# A two-helix minibinder meets a carrier domain

A phenylalanine sits on a helix of our target, a carrier domain-containing protein from Bacillota, with glutamates on one side and a hydrophobic stretch on the other. That aromatic ring is the landmark of the site where a 73-residue minibinder is modelled.

Target sequence: MTIREAILQKIRGYQFVSAPVTGKSNLYTDLGFDSLSFVGLLFQIEEEYGITFGIMEMELCLQVDNLIAMTERKVREQDGNHD

Starting binder: QSIEELEEEINFLKRLLKKVDALIAELKEEDESGDDESEEKKEKLLKFLKNLRASINKRIKELKEEIRELESQ

Predicted starting complex, target first:
């Protein structure tokens, strides 16, 4: 399963998410996330992929495409940094 | 829902709580800039994280209460 598919599945798994989830969706304003569910989602992704979102990066992750792209970049960097 | 599922959520929240505490500690140690705009943003982030910590603890208490109610059925 791709990172994109995995992240979309996690977002859709939240009980309060009733609107369609798209790459342009904002987690707070379009999908009903609050601070706890948002940071909880980021932490789920961190645990699954062994990555870390910095505190200054978290605001960018409110838009779904940005969250997916950031996750993809961090996973790629993790694989390429062993040199 | 089930007691096992509620316990799993509590364990997740406890791990998240440890991360939030680590972020608070890290943010407090980033004291190199000193310009007013950077310090204002740092203070807002600290307040956000402390409020988040309180929300996590509240949610844990609610889940423990729910388990207790299920155990009484």

All structures and binding effects here are computed, and would take experiments to confirm.

The binder's first helix surrounds the landmark, target F43, with F12, R15, L16 and K19. Its second helix lays L45, F48, L49, L52 and R59 across target S35, L36, V39, I55 and M56. Each mutant is made from, and compared with, the best design so far, called the template.

## The ring of F43 and the surface beside it

L16Y/I56L is predicted to bind far more weakly than the template. Binder L16 normally rests against target F43, while binder I56 only grazes target L36. Tyrosine may be too bulky beside the ring, but the mutant has no reliable bound structure in which to check.

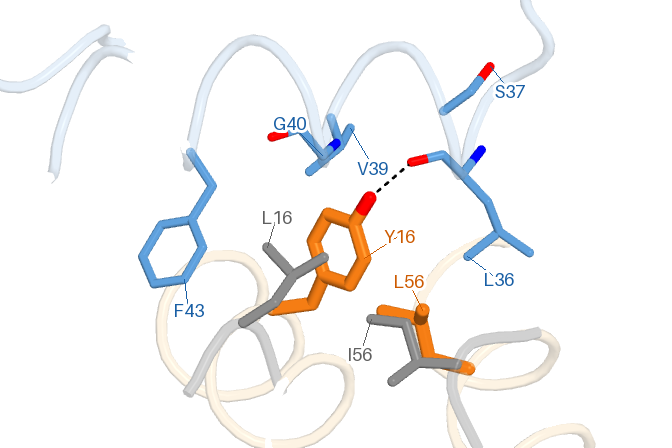
L16Y/I56L near target L36, V39 and F43, with old side chains in gray, new ones in orange and target residues in blue. Dashes in these pictures mark polar contacts in a single prediction; the description keeps to bonds found in a majority of the models.

With K19L/I56V, predicted binding is also much weaker, and the binder cannot be placed with confidence. Binder K19 lies against target F43 and forms a salt bridge with target E46. Leucine offers hydrocarbon but no charge, a plausible cost, although the shorter side chain at binder position 56 could contribute.

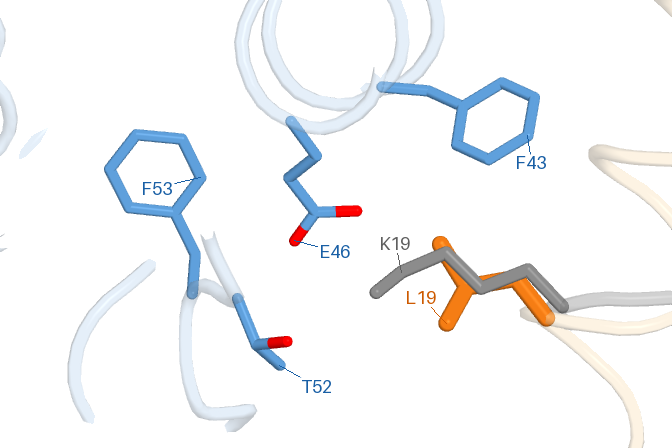
K19L beside target F43, E46 and F53.

L13M/L49I/L52M is expected to bind far more weakly. Binder M13 presses on target L36, which the leucine only brushed, and I49 keeps the contact with target I55. Binder M52 holds target V39 but trades L36 for S35 and M58. Meanwhile, target V39 gains binder L16 and loses binder F48. Plenty of packing remains, so the contacts do not readily explain so large a drop.

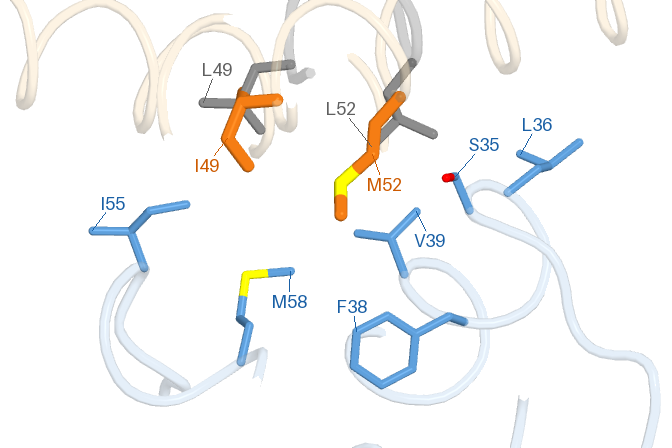
L52M and L49I among target S35, L36, V39, I55 and M58.

For F12L/K41T/L52W, the prediction is much weaker binding, with no dependable pose. In the template, binder F12 covers target G40, F43 and Q44, binder L52 meets target L36 and V39, and binder K41 hardly reaches the target. Shrinking the first could leave a gap, and tryptophan at the second could crowd the helices apart.

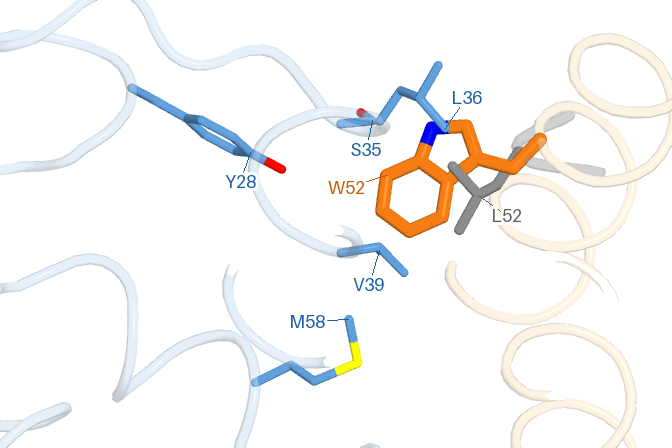
L52W near target Y28, S35, L36 and V39.

F12L/L13I/L16Q is likewise predicted to bind far more weakly, and yields no convincing complex. Binder L13 is peripheral, but F12 and L16 both touch target F43. Giving up an aromatic ring while introducing a polar amide probably spoils that hydrophobic cluster.

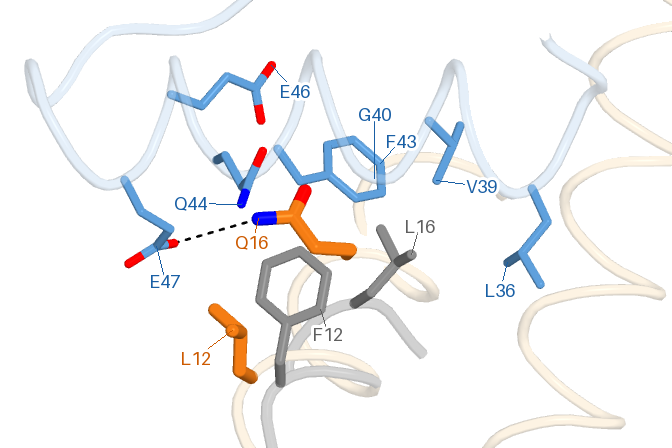
L16Q and F12L around target G40, F43 and Q44.

F12Y/I56K brings a steep fall in predicted binding. No trustworthy arrangement emerges, leaving two suspects. Tyrosine adds a hydroxyl that may lack room or a partner near target G40 and Q44, and lysine puts a charge near hydrophobic target L36.

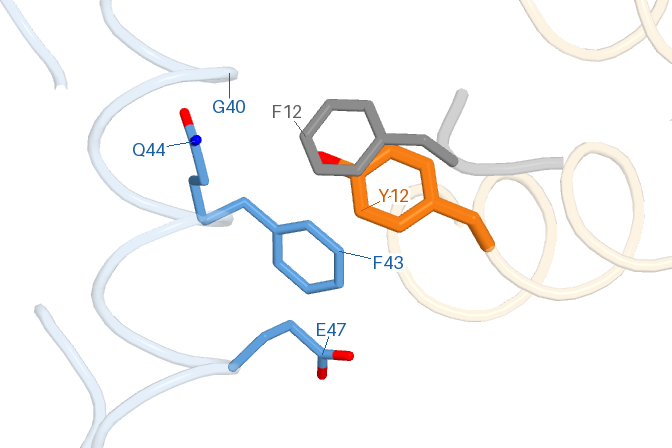
F12Y facing target G40, F43, Q44 and E47.

## Along S35, L36 and V39

Q1N/F48L is predicted to bind more weakly. Binder position 1 makes no lasting contact in either form. The ring of binder F48, however, lies on target S35 and V39, and leucine holds neither, which suggests that reach matters here. Binder L45 also loses target M56. New packing by binder L16 on target V39 and G40, and by binder L23 on target M58, does not compensate.

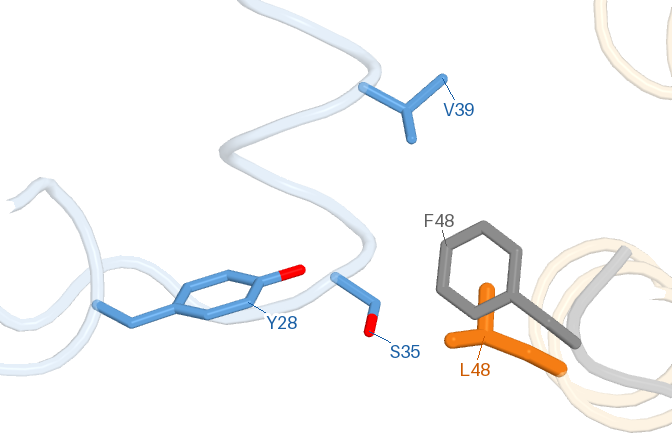
F48L beside target Y28, S35 and V39.

Predicted binding also weakens with L16I/K19S/R59A, and the binder adopts a different pose. Binder positions 16 and 19 both leave target F43: I16 meets target F38 and M58, while S19 hydrogen-bonds to target S35 and touches L36. The salt bridge to target E46 is gone. Binder A59 merely skims target I55, whereas the arginine lay on target L36. The new contacts appear to be a poor exchange for the old.

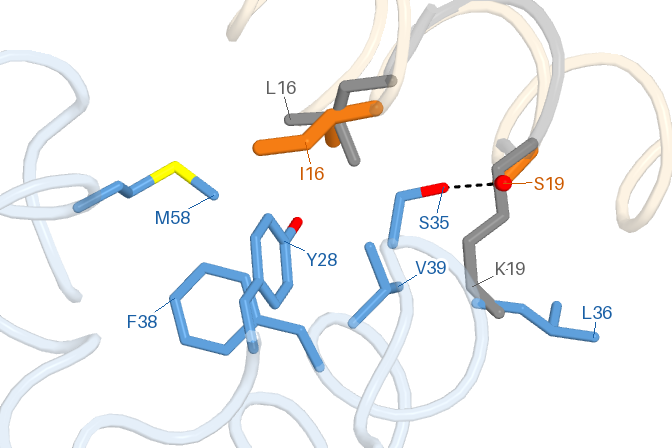
L16I and K19S near target S35, L36, F38 and M58, with the old binder laid onto the new pose.

## Around F43 and its acidic neighbors

F12W/R15H/F48M is expected to bind much more weakly, and its position on the target is uncertain. Binder R15 normally leans on target F43 and pairs with target E47, a job that the shorter, mostly neutral histidine is ill equipped for. Both interface phenylalanines of the binder change too, so no single edit can take the blame.

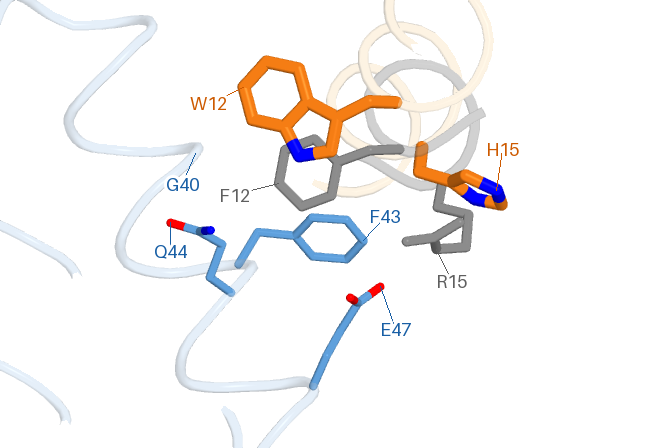
F12W and R15H beside target F43, Q44 and E47.

K19R/E39P is predicted to bind more tightly, and becomes the template. Binder R19 keeps the lysine's contact with target F43 and salt bridge to E46, and adds a hydrogen bond to the backbone of target F53. Arginine's broad guanidinium group is well suited to serving several partners at once. Binder K41 now settles on target M56, and binder I56 on target L36. Binder position 39 has no steady contact before or after, but proline could subtly reshape the second helix, so the credit belongs to the pair.

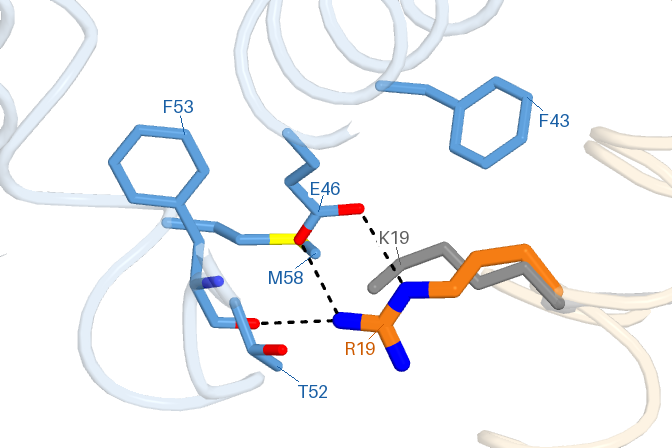
K19R with target F43, E46, T52 and F53.

On this template, L13K/R15N gives far weaker predicted binding and no reliable complex. Asparagine cannot reproduce binder R15's salt bridge to target E47, and offers less surface to target F43. Lysine also introduces a charge where binder L13 lightly touched target L36. Either could be costly.

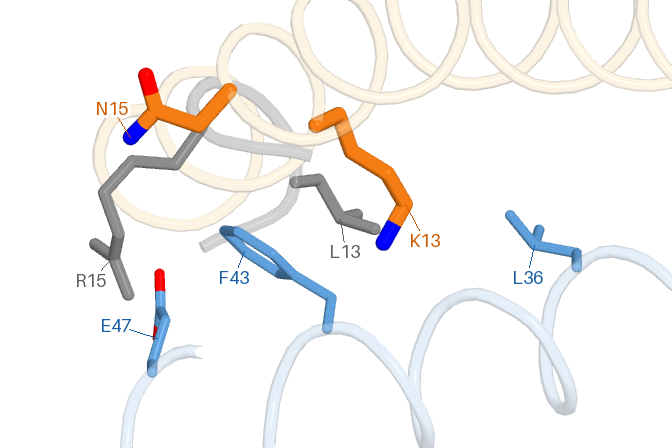
R15N and L13K near target L36, F43 and E47.

F12A/S55T is computed to bind much more weakly. Binder A12 keeps none of the ring's contacts with target G40, F43 and Q44, and T55 loses the serine's faint touch on target L36. Binder L16 gains target V39, while target I55 exchanges binder L45 for E26. The missing ring is the likelier cause: glycine has no side chain, so target G40 leaves a hollow that phenylalanine can cover and alanine probably cannot.

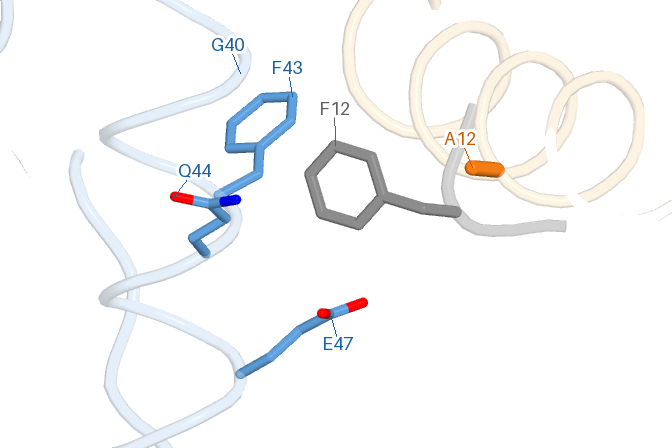
F12A opposite target G40, F43 and Q44.

## The edge at D34 and S35

With D21G/L52V/S55K, the binder is predicted to bind more tightly, and all three edits pass into the template. Binder L52 had been touching target S35, L36 and V39; the smaller valine keeps S35 and V39. Binder K55 lies along target L36, which serine scarcely reached, and hydrogen-bonds to target S35. Lysine's hydrocarbon stem and polar tip seem to suit this mixed surface, perhaps with valine making room. Binder position 21 makes no steady contact either way, and none of these edits is tested alone.

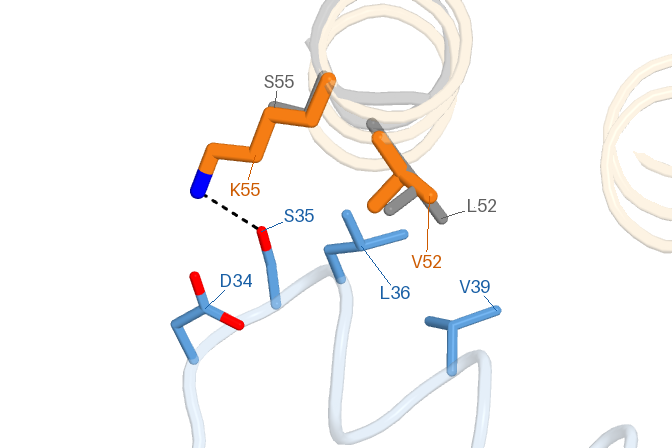
L52V and S55K beside target D34, S35, L36 and V39.

## Beyond the contact face

I24M/E43R/I67V leaves predicted binding about the same, so the template stands. None of these binder positions holds the target before or after. Elsewhere, binder L23 picks up target I55 and M58, and binder K55 forms a salt bridge with target D34, without evident benefit.

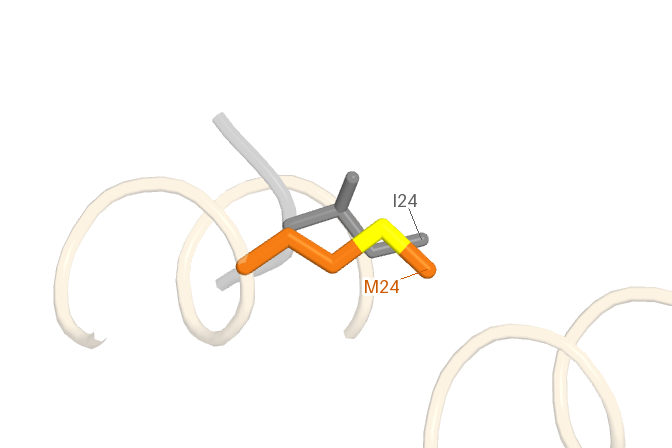
I24M, with no target residue close enough to draw.

E30L/S72N is expected to bind about as tightly as the template, and is not kept. Neither the old nor the new side chains make a lasting target contact, so the added leucine presumably has nothing to bury itself against.

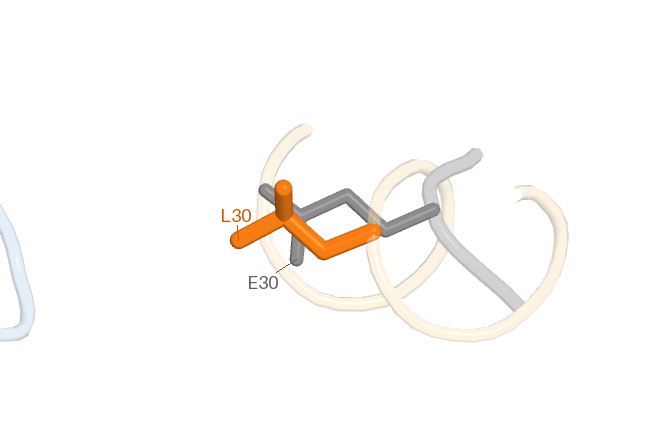
E30L, with no target residue within drawing range.

For E4R/E65R, predicted binding is essentially unchanged, and the template stays. Both edits reverse a charge, but neither binder position engages the target as glutamate or as arginine. Extra positive charge alone does not seem to help.

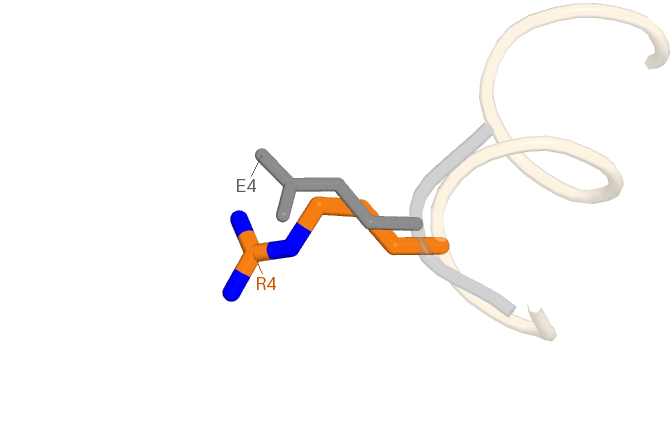
E4R, with no target residue near enough to show.

## What the site asks of a binder

The best design overall carries K19R/D21G/E39P/L52V/K55 in place of S55. It is predicted to bind more tightly than the starting binder, through a confidently modelled interface.

Final binder: QSIEELEEEINFLKRLLKRVGALIAELKEEDESGDDESPEKKEKLLKFLKNVRAKINKRIKELKEEIRELESQ

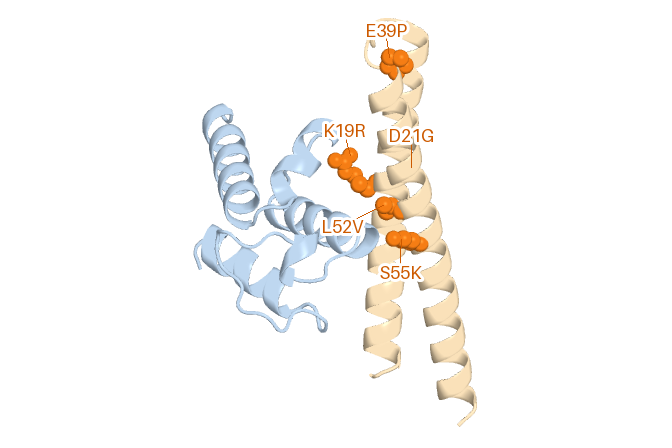
The final complex, with the target in pale blue, the binder in pale orange and side chains that differ from the start as orange spheres.

On the first helix, the predictions favor enclosing target F43, with phenylalanine at binder position 12 over target G40 and leucine at binder position 16. They also favor long, positive side chains alongside: binder R15 for target E47, and binder R19 for target E46 and the F53 backbone.

On the second helix, they favor phenylalanine at binder position 48 and a compact aliphatic residue at 52, both against target S35 and V39. Binder K55 supplies a hydrogen bond to target S35 and joins binder I56 on target L36. Binder L45, L49 and K41, helped by L27 from the first helix, cover the patch formed by target I55 and M56.

The predictions disfavor mutants that replace either interface phenylalanine, remove the charge at binder position 15 or 19, put a polar group at 16 or lengthen the side chain at 52. Because the edits come in groups, these are patterns across mutants, and each is less certain for a residue taken alone.